# Fitting a Nanobody to a Glutaredoxin Domain

A short strand, the loops nearby and part of a helix make up the surface we are considering. It belongs to a glutaredoxin domain-containing protein from Oceanobacillus, and our binder is a 126-residue nanobody.

Target: MDNYDVIIYVSDNNQYCTKVVNLVKKYDVTYKIKNVTQNRDYMTEMQKKGVYGTPAMFVKGEKLSILGFQKERIHHTLRKVEN

Starting nanobody: QVQLQESGGGLVMTGGSLRLSCAVSGRSVSSLSVAWFRQAPGKEREFVSGMNAEGDRKYSADSVKDRFTISRDKTKNTVYLQMNSLKPEDTAVYYCAANRPAEPTSPEDESEYNYWGQGTQVTVSS

Co-folded model of the target and the binder:
């Protein structure tokens, strides 16, 4: 993880990616969006982490990614790391 | 909490140079998108220059792009605005601004930025 609290892998034309990004915006966390449709290096990067679908959210200090729009899991995880 | 404090403003002759500083506390400057805005008396606040969190994309208003350069120092956690070839129309209060997304959607839009400093006065005399 670079200096960001959250990294979100997204793809174009995916309403759940939009929902995850909008949810993350509600927390006092820094975040980087990596669009795999627009940058193939991000697709490769994500797949090397064992993740093959978007949205996929990685949070500093957490071992497992959060796949899809898992609202309650995202909420509880971000509450742990927000400033 | 992210806090921003500008410094380095002052009085300068036309053609002179100034370097503004914006000390960032609460988070690393390299995790924030950052920008400078300015407001002249009786005018709306306007975008001057900005930079994404990675530091690999910089944005400038057309009126300053040949004269002003945004930069930062990760060690000092500080954003800079180098202003060269200053003109009387550059007279304004300059504000440092920041936000949590690494990439601004509309870097020129002040609503993109949630954290603001108090401003520093720059006065350019003939």
């Amino acid at each position: 993880m670079d200096n960001y609290d959250v990294i979100i892998y997204v793809s174009d034309n995916n309403q759940y990616c939009t929902k995850v990004v909008n949810l993350v915006k509600k927390y006092d966390v820094t975040y980087k969006i990596k669009n795999v449709t627009q940058n193939r290096d991000y697709m490769t990067e994500m797949q090397k982490k064992g993740v093959y679908g978007t949205p996929a959210m990685f949070v500093k200090g957490e071992k497992l990614s959060i796949l899809g729009f898992q609202k309650e899991r995202i909420h509880h995880t971000l509450r742990k790391v927000e400033n | 909490q992210v806090q921003l404090q500008e410094s380095g403003g002052g009085l300068v002759m036309t053609g002179g140079s100034l370097r503004l500083s914006c000390a960032v506390s609460g988070r690393s400057v390299s995790s924030l998108s950052v920008a400078w805005f300015r407001q002249a008396p009786g005018k709306e606040r306007e975008f001057v220059s900005g930079m994404n969190a990675e530091g690999d994309r910089k944005y400038s208003a057309d009126s300053v792009k040949d004269r002003f350069t945004i930069s930062r120092d990760k060690t000092k956690n500080t954003v800079y605005l180098q202003m060269n070839s200053l003109k009387p129309e550059d007279t304004a209060v300059y504000y440092c601004a920041a936000n949590r997304p690494a990439e601004p959607t509309s870097p020129e839009d002040e609503s993109e930025y949630n954290y603001w400093g108090q401003g520093t006065q720059v006065t350019v005399s003939s």

Every structure and every change in binding here comes from computation, not measurement. Residues are numbered sequentially along each chain, without an antibody scheme. Each mutant is made from, and compared with, the best nanobody so far: the incumbent.

## The binding loops: CDR1, CDR2 and CDR3

Problem: If Ser31Tyr in CDR1 were the only difference from the starting nanobody, would binding remain the same?

Solution: No, it is predicted to decrease. A small side chain becomes a bulky aromatic one, but neither design can be placed reliably on the target, so contacts offer no explanation.

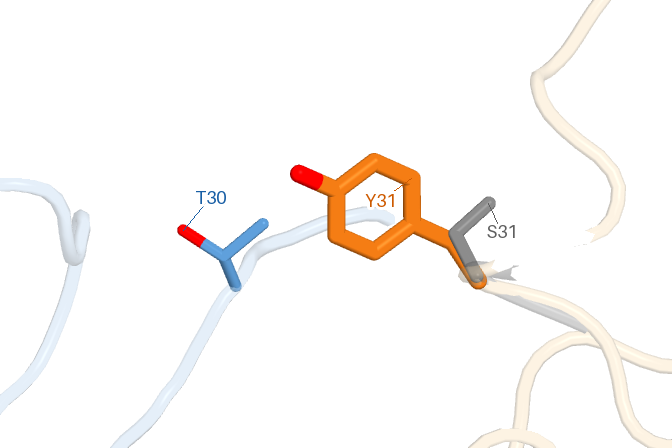
Ser31Tyr near target Thr30, with the old binder laid onto the new pose: old side chain gray, new orange, target blue. Each close-up shows one of several predicted models, with close polar atoms joined by dashes; the text follows the consensus of the predictions, so the two can differ.

Problem: Would Arg27Tyr in CDR1, with Ala102Ile and Tyr115Val in CDR3, leave the nanobody binding any differently?

Solution: Yes, more weakly, by prediction. Its position remains uncertain, and we cannot single out a mutation.

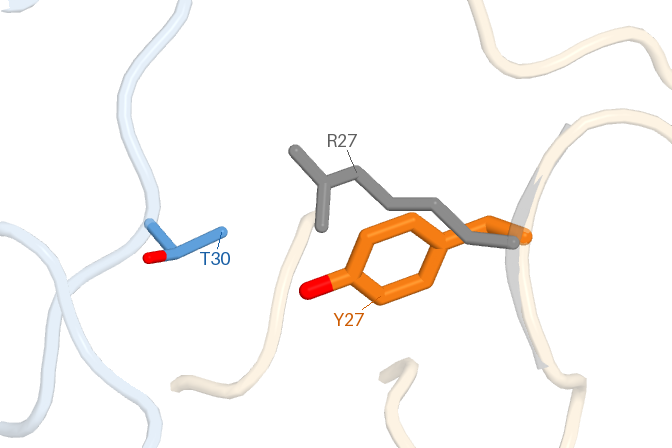
Arg27Tyr near target Thr30, with the old binder laid onto the new pose.

Problem: Following Glu54Phe in CDR2, how does the mutant compare with the incumbent?

Solution: It is predicted to bind worse. An acid gives way to a hydrophobic ring, again without a dependable structure to interpret. We keep the starting design.

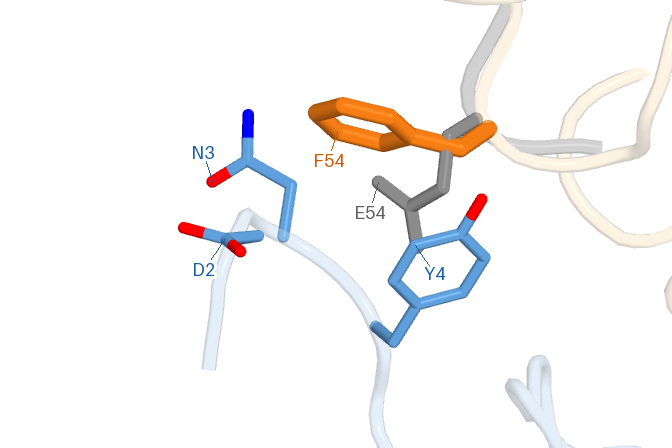
Glu54Phe near target Asp2, Asn3 and Tyr4, with the old binder laid onto the new pose.

Problem: What is your estimate: does Glu54Asp, with Glu103Asp and Thr105Ser in CDR3, strengthen, weaken or preserve binding?

Solution: It greatly strengthens predicted binding, and all three mutations carry forward. A definite pose emerges. Binder Asp54 and Asp103 form salt bridges with target Lys32; Asp103 also packs against that lysine, and Asp54 hydrogen-bonds to target Tyr4. Binder Ser105 makes no lasting contact. Aspartate is one methylene shorter than glutamate and may position the charge better, though no mutation is isolated here.

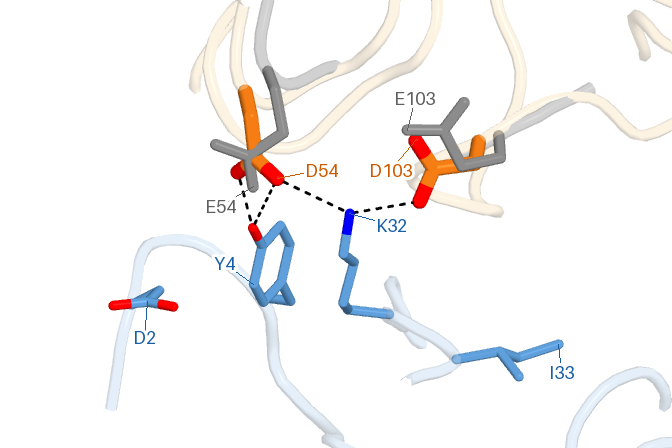
Glu54Asp and Glu103Asp with target Asp2, Tyr4, Lys32 and Ile33.

## The target strand at Tyr31 and the loop before it

Problem: Would Pro101Asn in CDR3 hurt the nanobody's grip?

Solution: No, the modelled grip improves, and this mutant becomes the incumbent. Either residue rests against target Tyr31, but binder Ala53 now packs against target Tyr4. Removing proline's backbone constraint may let the loops settle more closely.

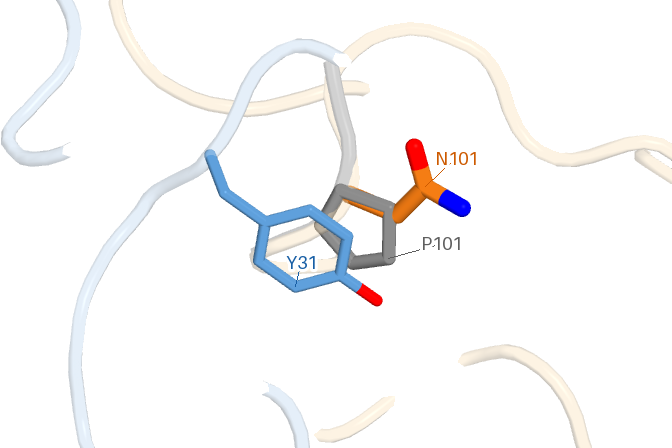
Pro101Asn beside target Tyr31.

Problem: Is binding gained or reduced with Arg27Asn, plus Arg100His and Ala102Gly in CDR3?

Solution: Sharply reduced, by prediction. Binder position 27 loses its salt bridge to target Asp5, its hydrogen bond to the target Asp28 backbone and nearly all its packing. Binder His100 hydrogen-bonds to Asp28 but lacks arginine's salt bridge there. Binder Gly102 keeps the backbone bond to target Tyr31 but, without a methyl group, stops packing against target Tyr4 and Lys32. Any of these losses could contribute.

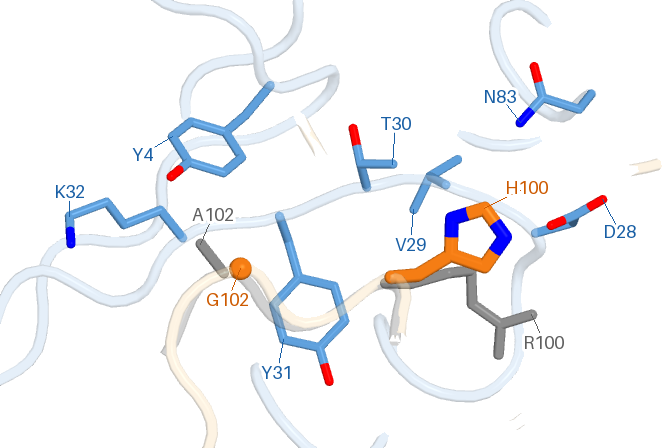
Arg100His and Ala102Gly with target Tyr4, Asp28 through Lys32, and Asn83.

Problem: If Arg27Val, Ser31Val and Asp54Met were the only differences, would binding remain the same?

Solution: No, predicted binding falls steeply, and no reliable pose remains. In the incumbent, Arg27 and Asp54 pair with target Asp5 and Lys32, while Ser31 lies against target Asn3 and Thr30. Hydrophobic replacements probably suit this polar surface poorly.

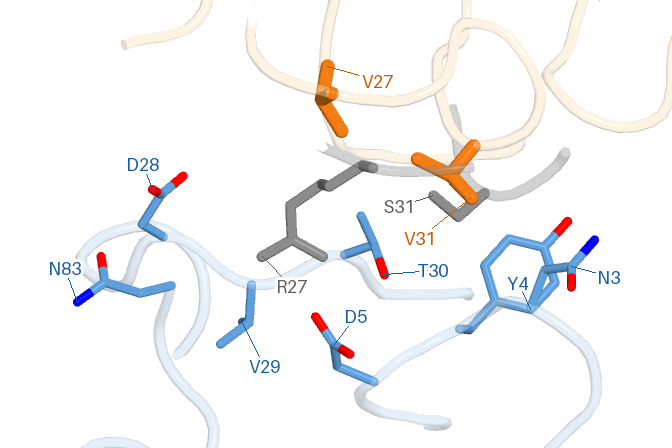
Arg27Val and Ser31Val with target residues including Asn3, Asp5, Asp28 and Thr30.

Problem: Would Arg100Phe alone make the nanobody bind any differently?

Solution: Yes, more weakly in the model. Phenylalanine packs along target Asp28, Val29 and Thr30 and retains the backbone bond to target Tyr31. However, it cannot supply arginine's salt bridge to Asp28 or its hydrogen bonds to the target backbone at Lys25 and Tyr27. Packing apparently does not compensate.

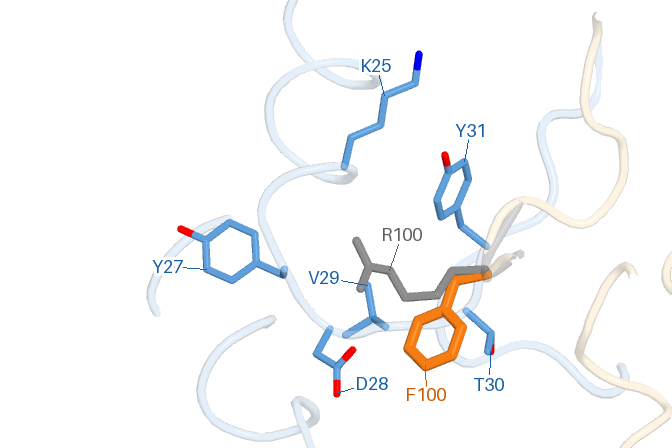
Arg100Phe with target Lys25 and Tyr27 through Tyr31.

Problem: Following Tyr115Lys in CDR3, how does the mutant compare?

Solution: It is expected to bind worse. Binder Tyr115 hydrogen-bonds to target Asp28. You might expect lysine to pair with that acid, yet it finds no stable partner, suggesting that geometry matters alongside charge. A new hydrogen bond from binder Arg100 to the backbone of target Val29 seems insufficient to compensate.

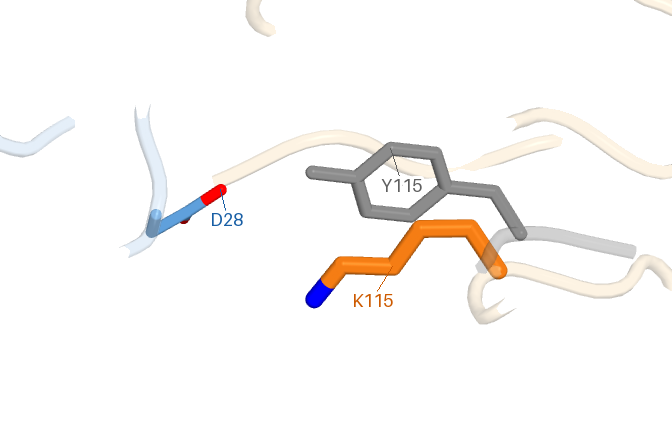
Tyr115Lys beside target Asp28.

Problem: Would you estimate that Arg27Tyr and Ser30Asn in CDR1, with Arg100Glu, strengthen, weaken or preserve binding?

Solution: They greatly weaken it, by this estimate, and the pose becomes uncertain. The incumbent's Ser30 only grazes target Asn3 and Tyr4, so losing both arginines is the likelier cause. Binder Glu100 may also repel target Asp28.

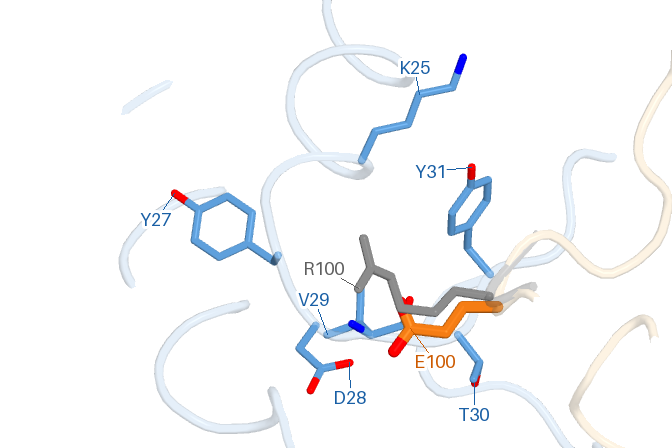
Arg100Glu near target Lys25 and Tyr27 through Tyr31, with the mutant laid onto the incumbent's pose.

## Across the target from Asp28 to Lys32

Problem: Would Asp54Glu, Arg100Lys and Asn101Asp together hurt the grip?

Solution: Yes, they weaken predicted binding. Binder Glu54 still hydrogen-bonds to target Tyr4 but loses the salt bridge to target Lys32. Binder Lys100 keeps the bonds to the target backbone but loses the bridge to target Asp28. Binder Asp101 still meets target Tyr31. Notice that conserving a charge need not conserve its pairing.

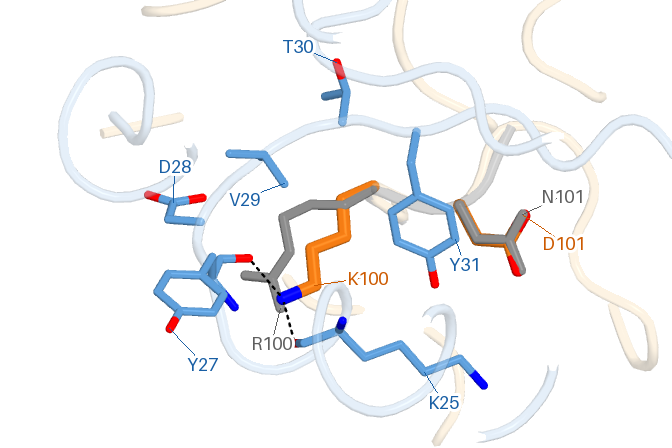
Arg100Lys and Asn101Asp with target Lys25 and Tyr27 through Tyr31.

Problem: Is binding gained or reduced with Asp54Glu, Asn101Ala and Asp103Glu?

Solution: Reduced, in the prediction. Binder Ala101 preserves packing against target Tyr31, but neither lengthened acid bridges to target Lys32, and binder Glu103 has no consistent contact at all. This supports the inference that the shorter acids fit better.

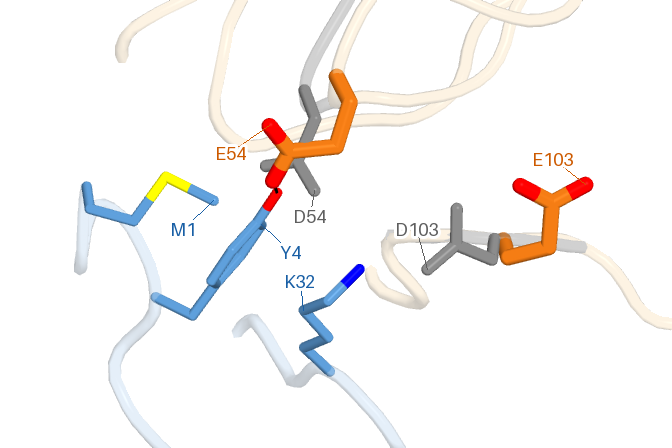
Asp54Glu and Asp103Glu with target Met1, Tyr4 and Lys32.

## CDR1 and its neighbouring loops

Problem: If only Arg27Ile, Ser30Leu and Asn101Pro were introduced, would binding remain the same?

Solution: No, computed binding drops greatly, leaving no trustworthy pose. Isoleucine cannot reproduce the polar bonds of binder Arg27, and leucine adds bulk at the rim. We have already seen a definite pose with binder Pro101, so the CDR1 mutations are the stronger suspects.

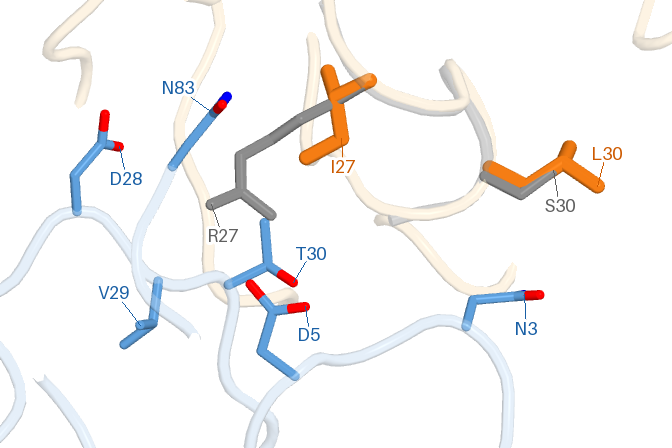
Arg27Ile and Ser30Leu near target Asn3, Asp5, Asp28 and Thr30, with the mutant laid onto the incumbent's pose.

Problem: Would Val29Ala in CDR1, with Asn99Ser and Ser111Lys in CDR3, leave the nanobody binding differently?

Solution: Yes, it is predicted to bind more strongly, and all three are kept. None of these positions steadily touches the target, before or after. Binder Asp103 even stops packing against target Lys32, although their salt bridge persists. The contacts do not explain this gain.

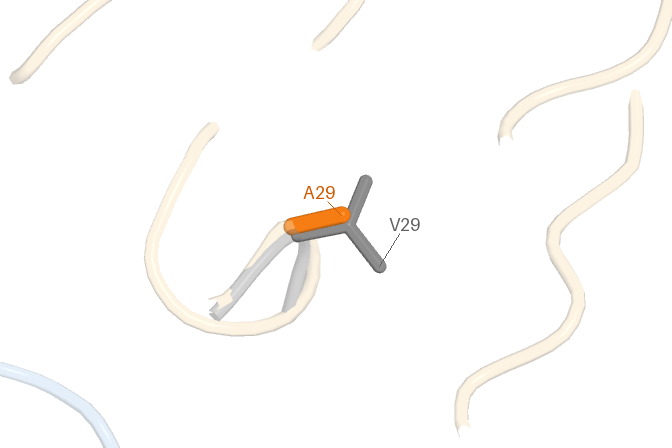
Binder Val29Ala, with no target residue close enough to draw.

Problem: Following Ala29Val, Asp54Glu and Asn101Thr, how does the mutant compare with the new incumbent?

Solution: It binds worse in the model. Binder Val29 makes no regular contact, and binder Thr101 maintains packing against target Tyr31. Binder Glu54 again lacks the salt bridge to target Lys32, a plausible cause that is not tested separately.

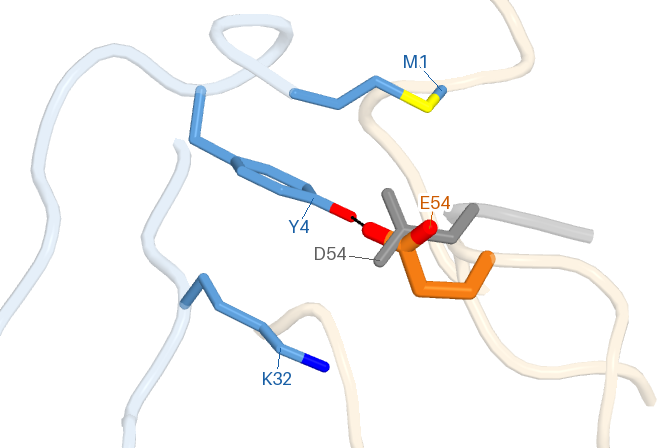
Asp54Glu with target Met1, Tyr4 and Lys32.

Problem: Do you expect Leu32Phe in CDR1, with Asp54Glu and Arg100Lys, to strengthen, weaken or preserve binding?

Solution: The estimate is that they weaken it. Binder Phe32 packs against target Thr30, which leucine only brushes, and binder Ser31 gains a hydrogen bond to the target Asn3 backbone. But binder Glu54 scarcely reaches target Tyr4 and Lys32, and binder positions 27 and 100 both lose the salt bridges that the incumbent makes to target Asp28. The losses seem to outweigh the gains.

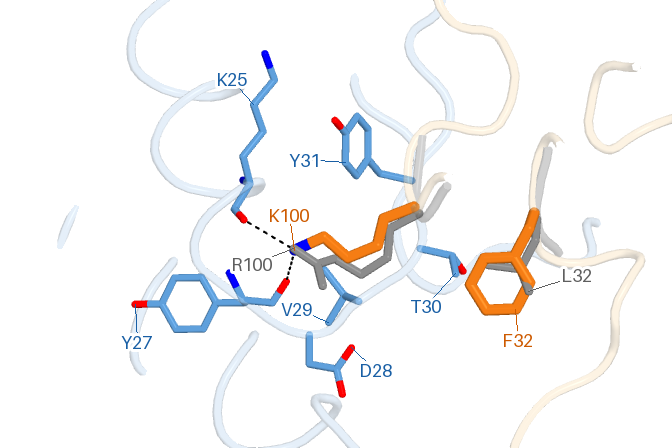
Arg100Lys and Leu32Phe with target Lys25 and Tyr27 through Tyr31.

Problem: Would Ala102Phe hurt the nanobody's hold?

Solution: Yes, predicted binding weakens. The ring adds packing against target Asn3 and Thr30, but binder Ser31 loses contact with Thr30, binder Asp54 its hydrogen bond to target Tyr4, and binder Asp103 its bridge to target Lys32. The larger side chain probably crowds its neighbours.

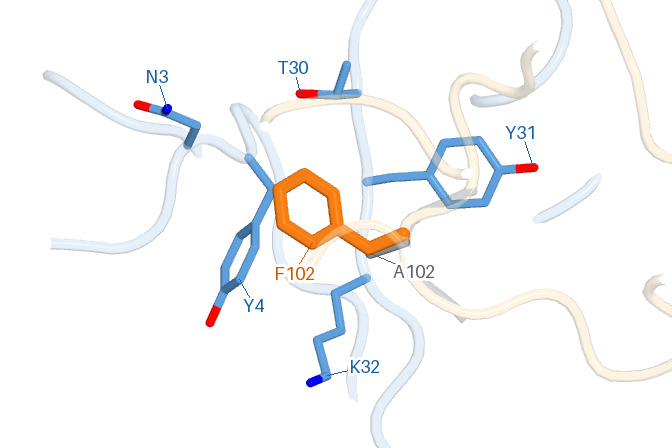
Ala102Phe with target Asn3, Tyr4, Thr30, Tyr31 and Lys32.

Problem: Is binding gained or reduced with Gly26Ala and Arg27Met in CDR1, plus Asp103Thr?

Solution: Greatly reduced, as computed. Binder position 26 loses a glancing touch on target Asn83. Binder Met27, long but uncharged, retains none of arginine's contacts, including the bridges to target Asp5 and Asp28. Binder Thr103 merely skims target Lys32 and Ile33. Lost charge pairing in both loops is a likely explanation.

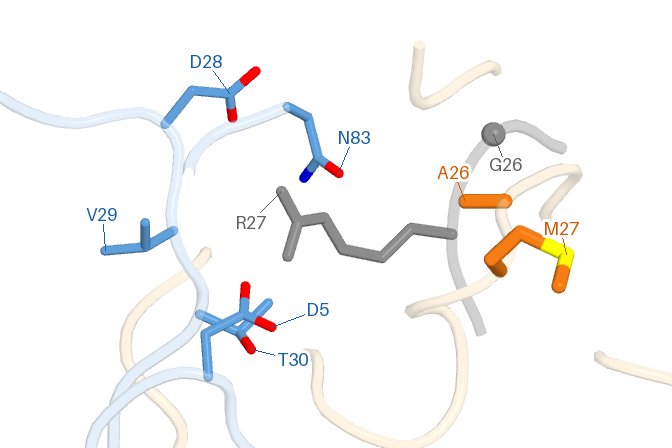
Arg27Met and Gly26Ala with target Asp5, Asp28, Val29, Thr30 and Asn83.

## The whole interface

The best design carries Val29Ala, Glu54Asp, Asn99Ser, Pro101Asn, Glu103Asp, Thr105Ser and Ser111Lys. It is predicted to bind far better than the starting nanobody, through a confidently modelled interface.

Final nanobody: QVQLQESGGGLVMTGGSLRLSCAVSGRSASSLSVAWFRQAPGKEREFVSGMNADGDRKYSADSVKDRFTISRDKTKNTVYLQMNSLKPEDTAVYYCAASRNADPSSPEDEKEYNYWGQGTQVTVSS

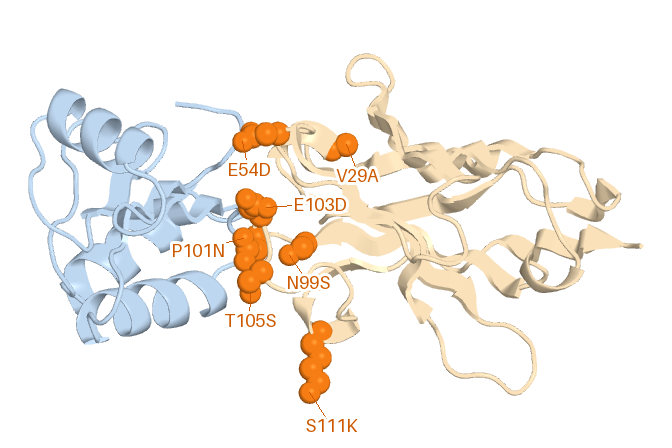
The final complex, with the target pale blue, the binder pale orange and side chains that differ from the start as orange spheres.

What, then, does this target want? The predictions favor precisely placed charges around a backbone pairing, in which binder positions 100 and 102 hydrogen-bond to target Tyr31. On one side, binder Arg27 bridges to target Asp5 and Asp28, binder Arg100 holds Asp28 and the nearby backbone, and binder Tyr115 adds a hydrogen bond to the same acid. On the other, short acids at binder positions 54 and 103 meet target Lys32. The preferences at 27, 54 and 103 rest mainly on combined mutations.

Between these charges, the predictions favor modest side chains on the binder: serine at 31, alanine at 102 and asparagine over proline at 101. They disfavor aromatic bulk at 31 and 102, replacing either arginine, and lengthening the aspartates to glutamate.